Mutating a nanobody against a DUF2922 domain-containing protein

The target is a DUF2922 domain-containing protein from Eubacteriales, possibly a single domain of it.

Target sequence: MKLWIKTYVGDKITNSIVLSKKGVSRDVFDEMLKEAVDAFDLSTPVVLSQHFHHFANYNSVKFLPRDFVEPVDFDKLVVENVKED

Starting nanobody, numbered sequentially along the chain: QVQLVESGGGVVQPGRSLRLSCAASGSSVDIASVGWYRQAPGKQRELVASISIVLNRINYADSVKGRFTISRDNSKNTMYLQMNSLKPEDTAVYYCYALPAIVPNASPANGGYYWGQGTQVTVSS

In silico complex, binder last:
């Protein structure tokens, strides 16, 4: 799957990355998210089952500052699935 | 690294049309999104139209849907905003932008965007 992972402050994107990996499992999602936050110099957010299910159903999911163990300086981190439609 | 230059702004009467251009030059970087923001005096900068290259999706602000059309010509590294049925409330400085696919730790003030210098659009009777 191909993901576009971004952080926002207001309407402005402050981090961005596009990643591709084989597979569509929860494990692949978790690996790609870790790669993105490592590139952004961030800790990995707490990923609940409802996060992944929302992503699987709607091709998008957001993580709020409360989903991170350490304080963050952005309003949300958004993961979007890049589809061919 | 990337420089953006807007053109095509001006003063027009309500109901008329303008076409804005945004020419890109500089280093080749992978671009995730391009588009237009506008800022009226005393207002916050607002999104007008965008092309997500990564998602292959076009988005418009509700206030311009059906009147404005965003497009791009990859052979010329140029994007366009066709603005039809212009209204006085469309008066603003219009900025084109480009967002790279990879942006680590950009400041909140500017984000990870490349911005043009802006072009004035004035709609008055």
């Amino acid at each position: 799957m191909k993901l576009w992972i971004k952080t926002y402050v207001g309407d402005k994107i402050t981090n961005s990355i596009v990643l591709s990996k084989k597979g569509v499992s929860r494990d692949v999602f978790d690996e790609m998210l870790k790669e993105a936050v490592d590139a952004f110099d961030l800790s990995t957010p707490v990923v609940l089952s409802q996060h992944f299910h929302h992503f699987a159903n709607y091709n998008s999911v957001k993580f709020l500052p409360r989903d991170f163990v350490e304080p963050v300086d952005f309003d949300k981190l958004v993961v979007e699935n890049v589809k061919e439609d | 690294q990337v420089q953006l230059v807007e053109s095509g702004g001006g003063v027009v009467q309500p109901g008329r049309s303008l076409r804005l251009s945004c020419a890109a030059s500089g280093s080749s970087v992978d671009i995730a999104s391009v588009g237009w923001y506008r800022q009226a005096p005393g207002k916050q900068r607002e999104l007008v139209a965008s092309i997500s290259i990564v998602l292959n999706r076009i988005n418009y602000a509700d206030s311009v849907k059906g009147r404005f059309t965003i497009s791009r010509d990859n052979s010329k590294n140029t994007m366009y905003l066709q603005m039809n049925s212009l209204k006085p409330e469309d008066t603003a400085v219009y900025y084109c932008y480009a967002l790279p696919a990879i942006v680590p730790n950009a400041s909140p003030a500017n984000g990870g965007y490349y911005w043009g210098q802006g072009t004035q659009v004035t709609v008055s009777s």

All structures and statements about binding here come from computation, and none was measured in an experiment.

The first variant, P108S in the binder's CDR3, ranked worse than the starting design, which remained the template. The proline had rested against target V9, and with serine the complex could not be modelled reliably. Proline offers both a nonpolar ring and a restricted backbone, so the small, polar serine may have cost packing, loop shape or both.

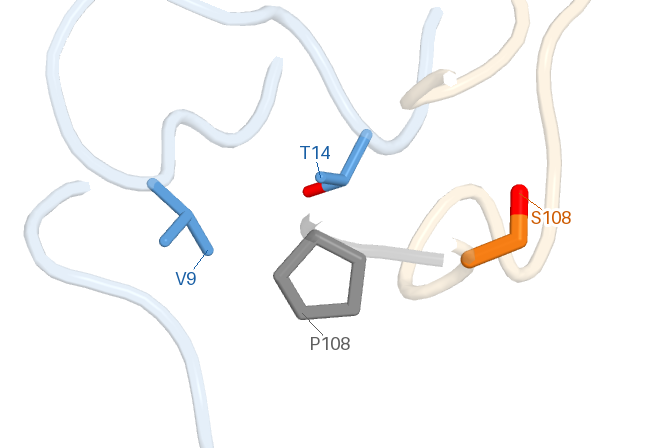
P108S laid onto the earlier design's pose near target V9 and T14, with the old side chain gray, the new one orange and target residues blue. In every panel, a dashed line is a polar contact in that particular model; the text follows the consensus of the predictions, so the two can differ.

A32L+P104V was predicted to strengthen binding and became the template. In CDR3, P104 had only grazed target T14, N15 and A39, whereas valine packed against F40, a nonpolar partner on a target helix. In CDR1, L32 kept alanine's contact with target W4 and also reached V18. Binder N105 gained a backbone hydrogen bond with target T14, but binder V54 lost target V18, and binder A101 lost its hydrogen bonds to target S16 and I17. This variant alone could not show which mutation helped.

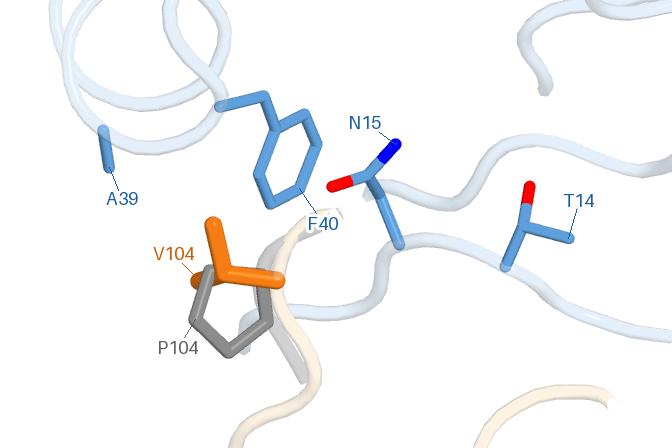
P104V with target T14, N15, A39 and F40.

S33F, in CDR1, ranked worse than the new template. Neither side chain held a steady contact with the target, yet binder L55 lost target E80, binder L99 lost target W4, and binder Y37 lost a hydrogen bond to the backbone of target D11. The bulky ring may have disturbed its neighbours while adding nothing itself.

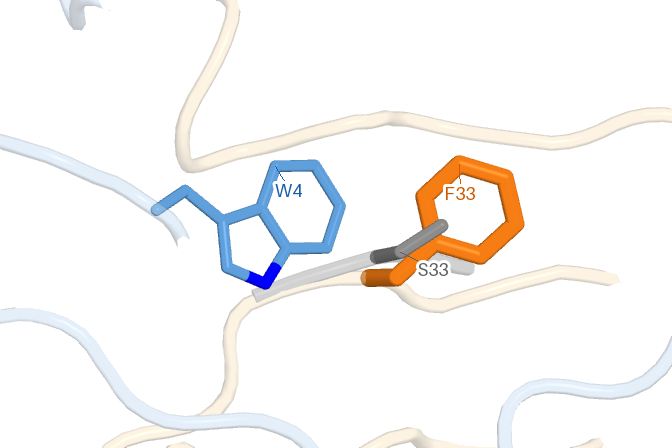
S33F with target W4.

With V104Y, predicted binding was essentially unchanged, and valine was kept. Tyrosine packed on target A39 as well as F40, and binder Y37 came against target D11. The position evidently had room for a ring, but the extra contact brought no clear benefit.

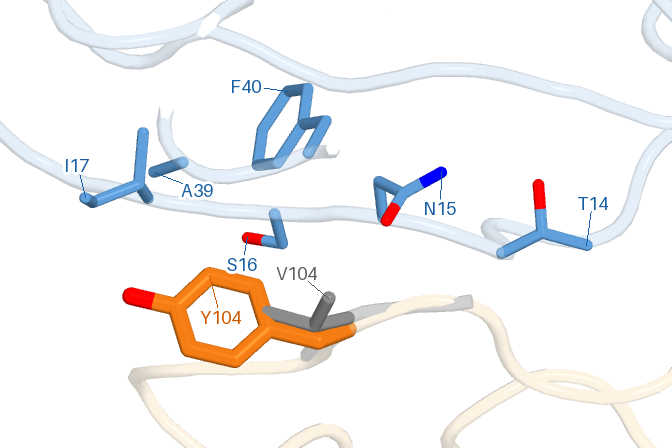
V104Y with target T14 to I17, A39 and F40.

V103N+V104H ranked far worse and gave no trustworthy pose. Binder V103 had lain along target T14, N15 and S16, pairing its backbone with that of S16, while V104 had touched target F40. Valine favors the extended shape needed to pair with a strand, and asparagine does so much less. That could explain the drop, although the more polar histidine at 104 may have contributed.

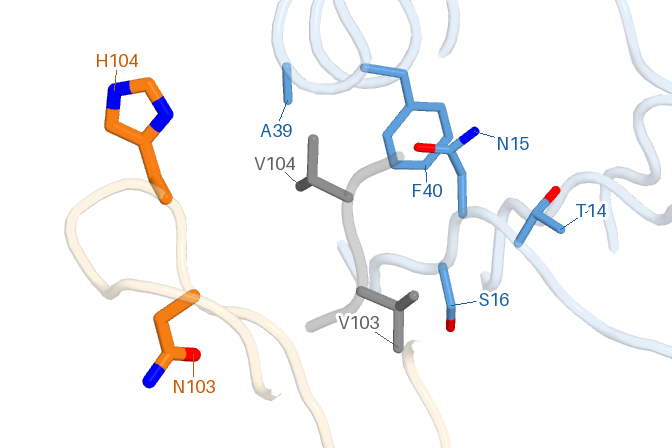
V103N+V104H laid onto the earlier design's pose, with target T14, N15, S16, A39 and F40.

S52L+Y113G was predicted to weaken binding. In CDR2, leucine packed on target W4, which serine had hardly reached, but nearby binder V54 lost target W4 and V82. In CDR3, Y113 had covered target K12 and I13 and hydrogen-bonded to the I13 backbone, and glycine kept none of this. A new hydrogen bond from the backbone of binder A109 to target K12 did not compensate. Either crowding in CDR2 or the missing ring could have been responsible.

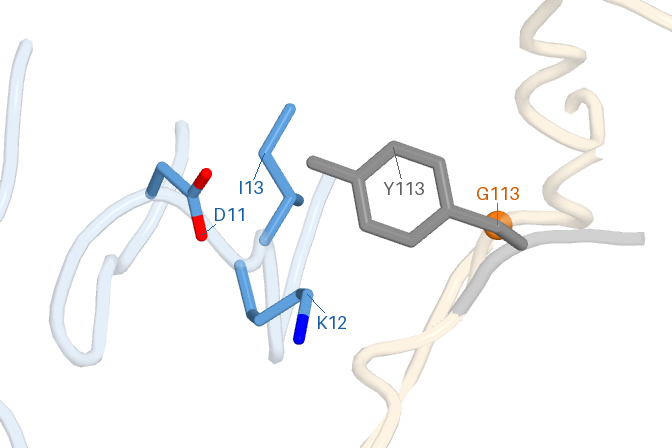
Y113G with target D11, K12 and I13.

L32A, which restored the original CDR1 residue, ranked better and became the template. Alanine still touched target W4 but gave up V18. Binder V54 recovered that V18 contact, and binder A101 regained its hydrogen bonds to target S16 and I17, although binder V103 and V104 lost their packing on target T14 and F40, respectively. Leucine had probably been competing with V54 and holding CDR3 off the strand. A winning pair of mutations can thus hide a harmful one.

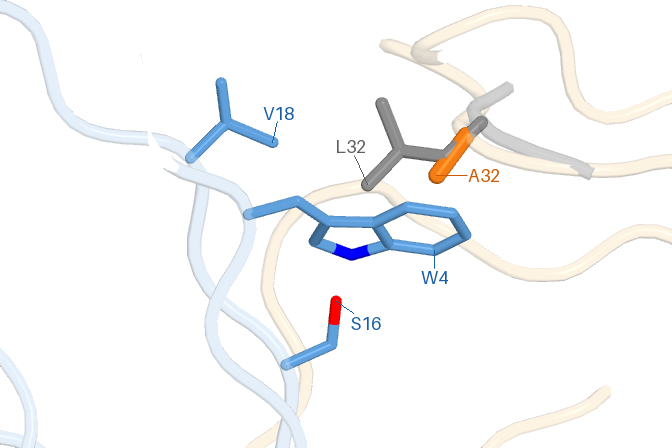
L32A with target W4, S16 and V18.

A large drop in predicted binding followed A106Q in CDR3. Glutamine preserved the backbone hydrogen bond with target T14 but lost alanine's packing on that residue. Where backbones approach this closely, a methyl group may fit better than a long polar side chain, though the lost contact was modest for so large an effect.

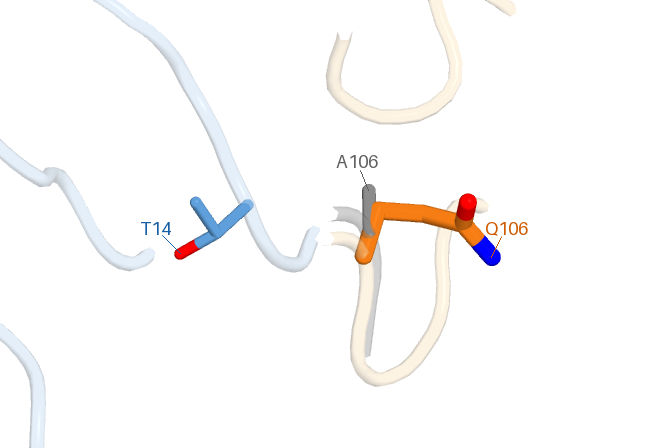
A106Q with target T14.

V54T+P108K ranked far worse than the template. Threonine resembles valine in shape but replaces a methyl with a hydroxyl, and it kept target W4 and V82 while losing V18. Lysine at 108 made no lasting contact, leaving behind proline's packing on target V9. Both mutations put polar groups at nonpolar contacts, and their effects could not be separated.

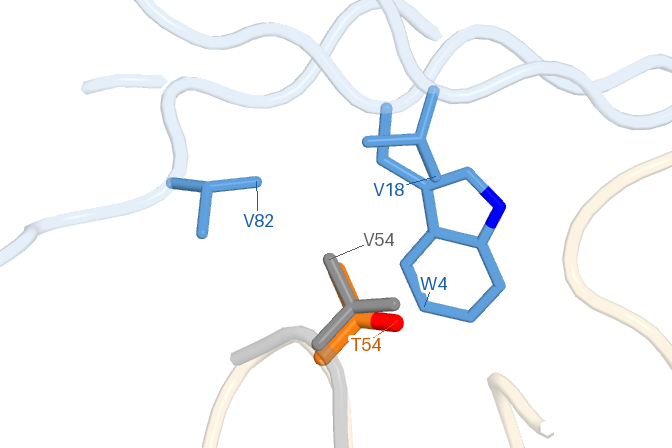
V54T with target W4, V18 and V82.

L55Y+L99F was predicted to weaken binding greatly, and no dependable pose emerged. In the template, L55 of CDR2 packed on target W4, E80 and V82, and L99 of CDR3 on target W4 and I13. Rigid aromatic rings may have been too bulky beside the tryptophan, but either mutation alone might have caused the loss.

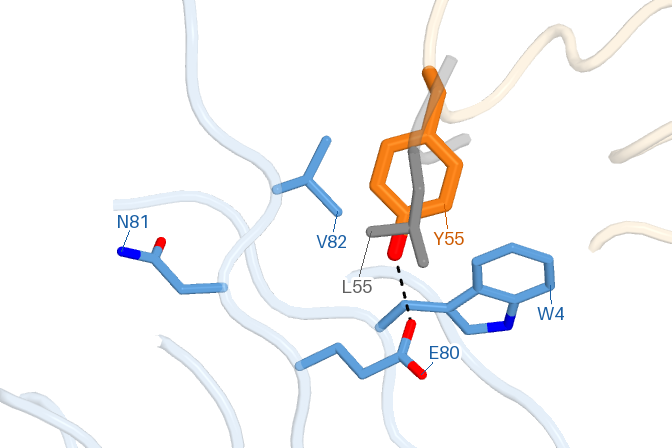
L55Y with target W4, E80, N81 and V82.

P100S, in CDR3, ranked far worse. Proline and serine both merely brushed target S16, but the next binder residue, A101, lost its backbone hydrogen bond with target I17. This suggested that the proline's job was to shape the loop for strand pairing.

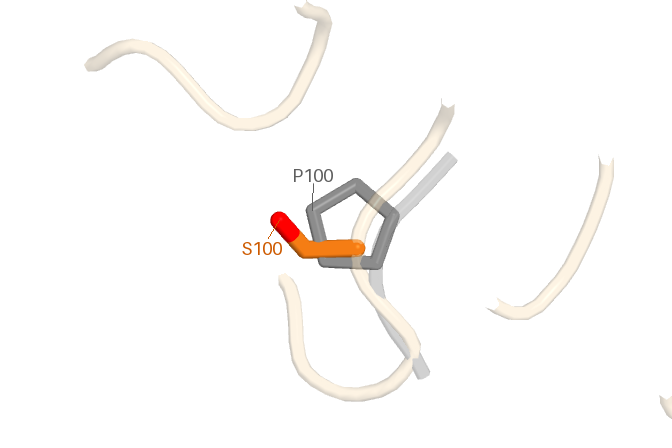
P100S, with no target residue close enough to be drawn.

S33Y+S52K ranked worse. Tyrosine at 33 hardly touched target W4, like the serine before it, while lysine at 52 packed against that ring. The contacts did not explain the decline, though both positions had now been enlarged in more than one variant without benefit.

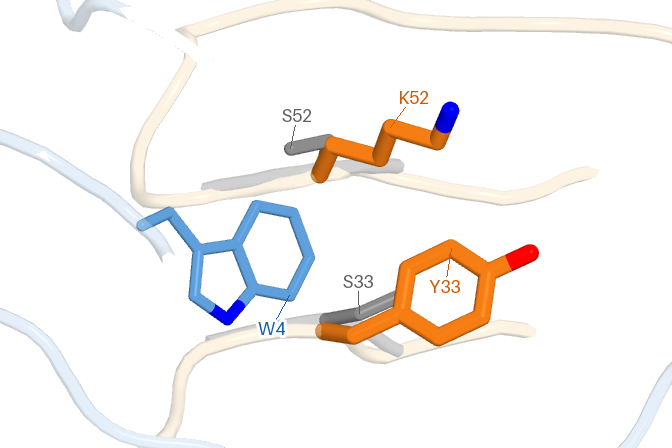
S33Y+S52K with target W4.

A101S left the ranking about level, so alanine stayed. Serine kept the hydrogen bonds to target S16 and I17, as might be expected when the binder's backbone makes them. Elsewhere, binder L55 lost target V82 and binder R57 lost a salt bridge with target E80, suggesting that neither contact was decisive.

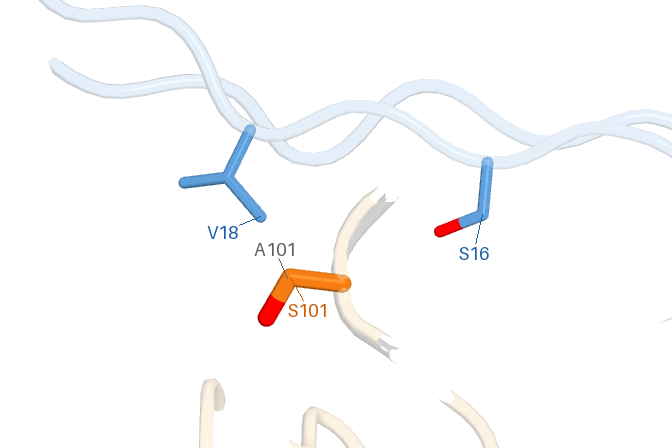
A101S with target S16 and V18.

For P100L, predicted binding was much weaker. Leucine skimmed target S16 just as proline had, and no contact change accounted for the result. Since polar and nonpolar replacements had both fared badly, proline's hold on the backbone was the likelier requirement.

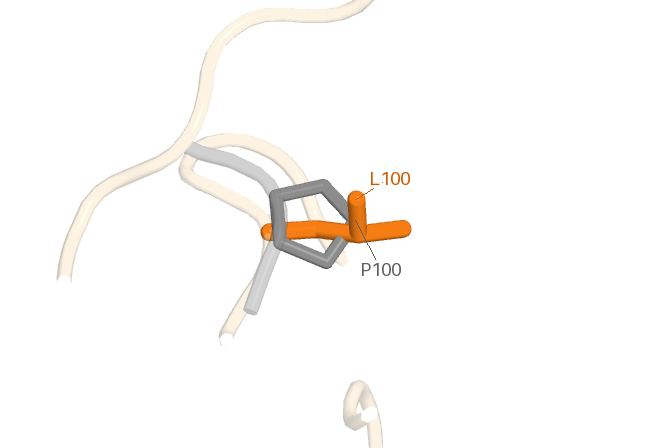
P100L, with no target residue close enough to be drawn.

L99S ranked worse. Leucine had spanned target W4 and I13, whereas serine barely reached I13, and new packing of binder Y37 on target D11 did not make up for it. Because this mutation came alone, it gave direct support for a sizeable nonpolar side chain at 99.

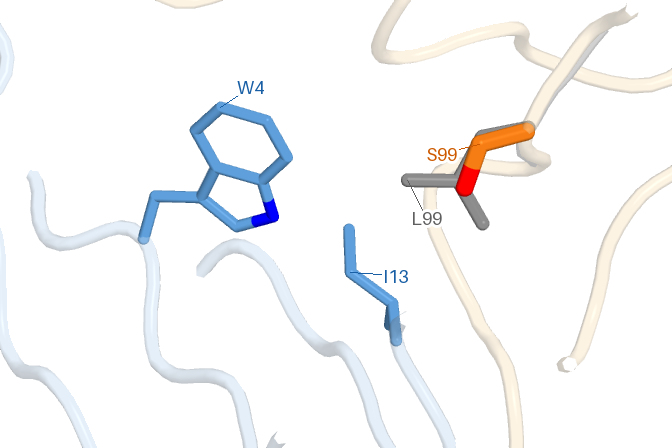
L99S with target W4 and I13.

L99F+Y113F ranked far worse, with no reliable placement on the target. Phenylalanine at 113 lacked the hydroxyl that presumably bonded to the backbone of target I13, while phenylalanine at 99 enlarged the side chain between target W4 and I13. Both variants containing L99F had lost their pose, which cast suspicion on it, but it was never tested alone.

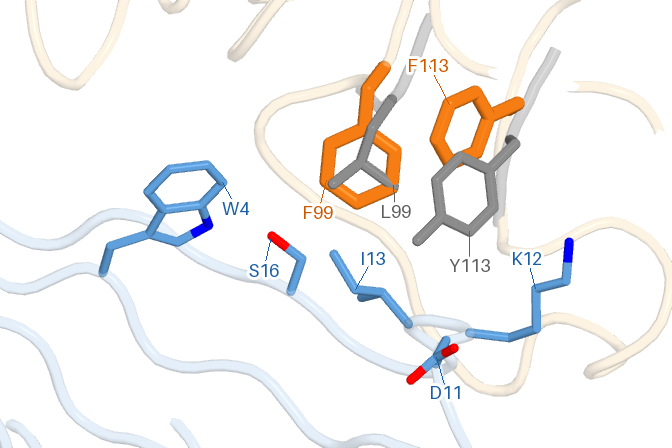
L99F+Y113F with target W4, D11, K12, I13 and S16.

L55K+G112D was predicted to weaken binding sharply, and its pose was too uncertain to interpret. Lysine might in principle pair with target E80, but it replaced a leucine that also packed on the nonpolar W4 and V82. Binder G112 in CDR3 had paired its backbone with target I13, where aspartate may have lacked room or the necessary flexibility. Neither explanation could be singled out.

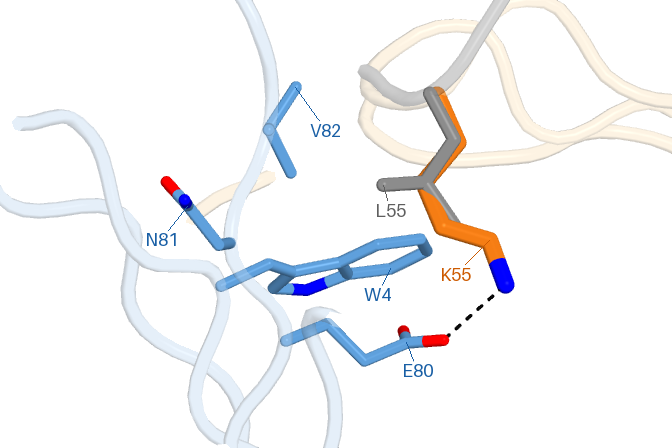
L55K with target W4, E80, N81 and V82.

The best design overall was the template produced by L32A: QVQLVESGGGVVQPGRSLRLSCAASGSSVDIASVGWYRQAPGKQRELVASISIVLNRINYADSVKGRFTISRDNSKNTMYLQMNSLKPEDTAVYYCYALPAIVVNASPANGGYYWGQGTQVTVSS

It ranked far better than the start, with a moderately confident predicted interface, and differed only by P104V. Valine's own packing on target F40 did not persist, so the benefit may have come from letting CDR3 settle differently. Compared with the start, binder N105 gained backbone pairing with target T14 in place of a bond to the F40 backbone, binder L99 reached target W4, and framework W115 packed on target K12.

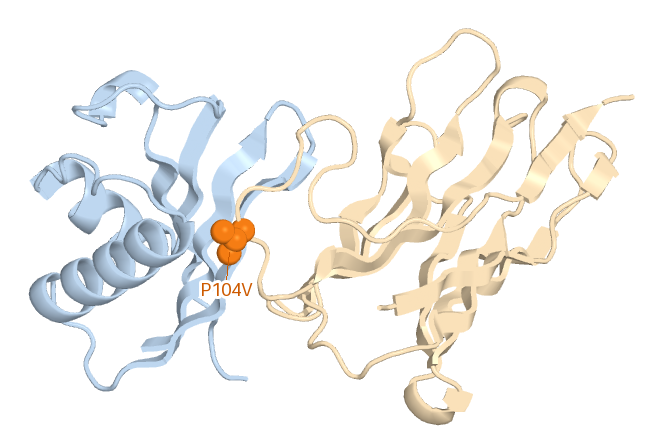
The final complex, with the target pale blue, the binder pale orange and the side chain that differs from the start shown as orange spheres.

The predictions favor a binder whose CDR3 pairs with the target strand from I13 to I17, through the backbones of A101, V103, N105, A106 and G112. They favor proline at 100 and 108, alanine at 106, and valine at 104, where tyrosine was tolerated, as was serine at 101. V103, G112 and Y113, which covers target K12 and I13, also look worth keeping, though they were changed only in pairs.

Around target W4, V18 and V82, the predictions favor small to medium nonpolar side chains: alanine at 32, valine at 54 and leucine at 55 and 99, with the small serines left at 33 and 52. They argue against extra bulk around that tryptophan, polar or charged replacements at nonpolar contacts, and removing a loop proline just because it scarcely touches the target.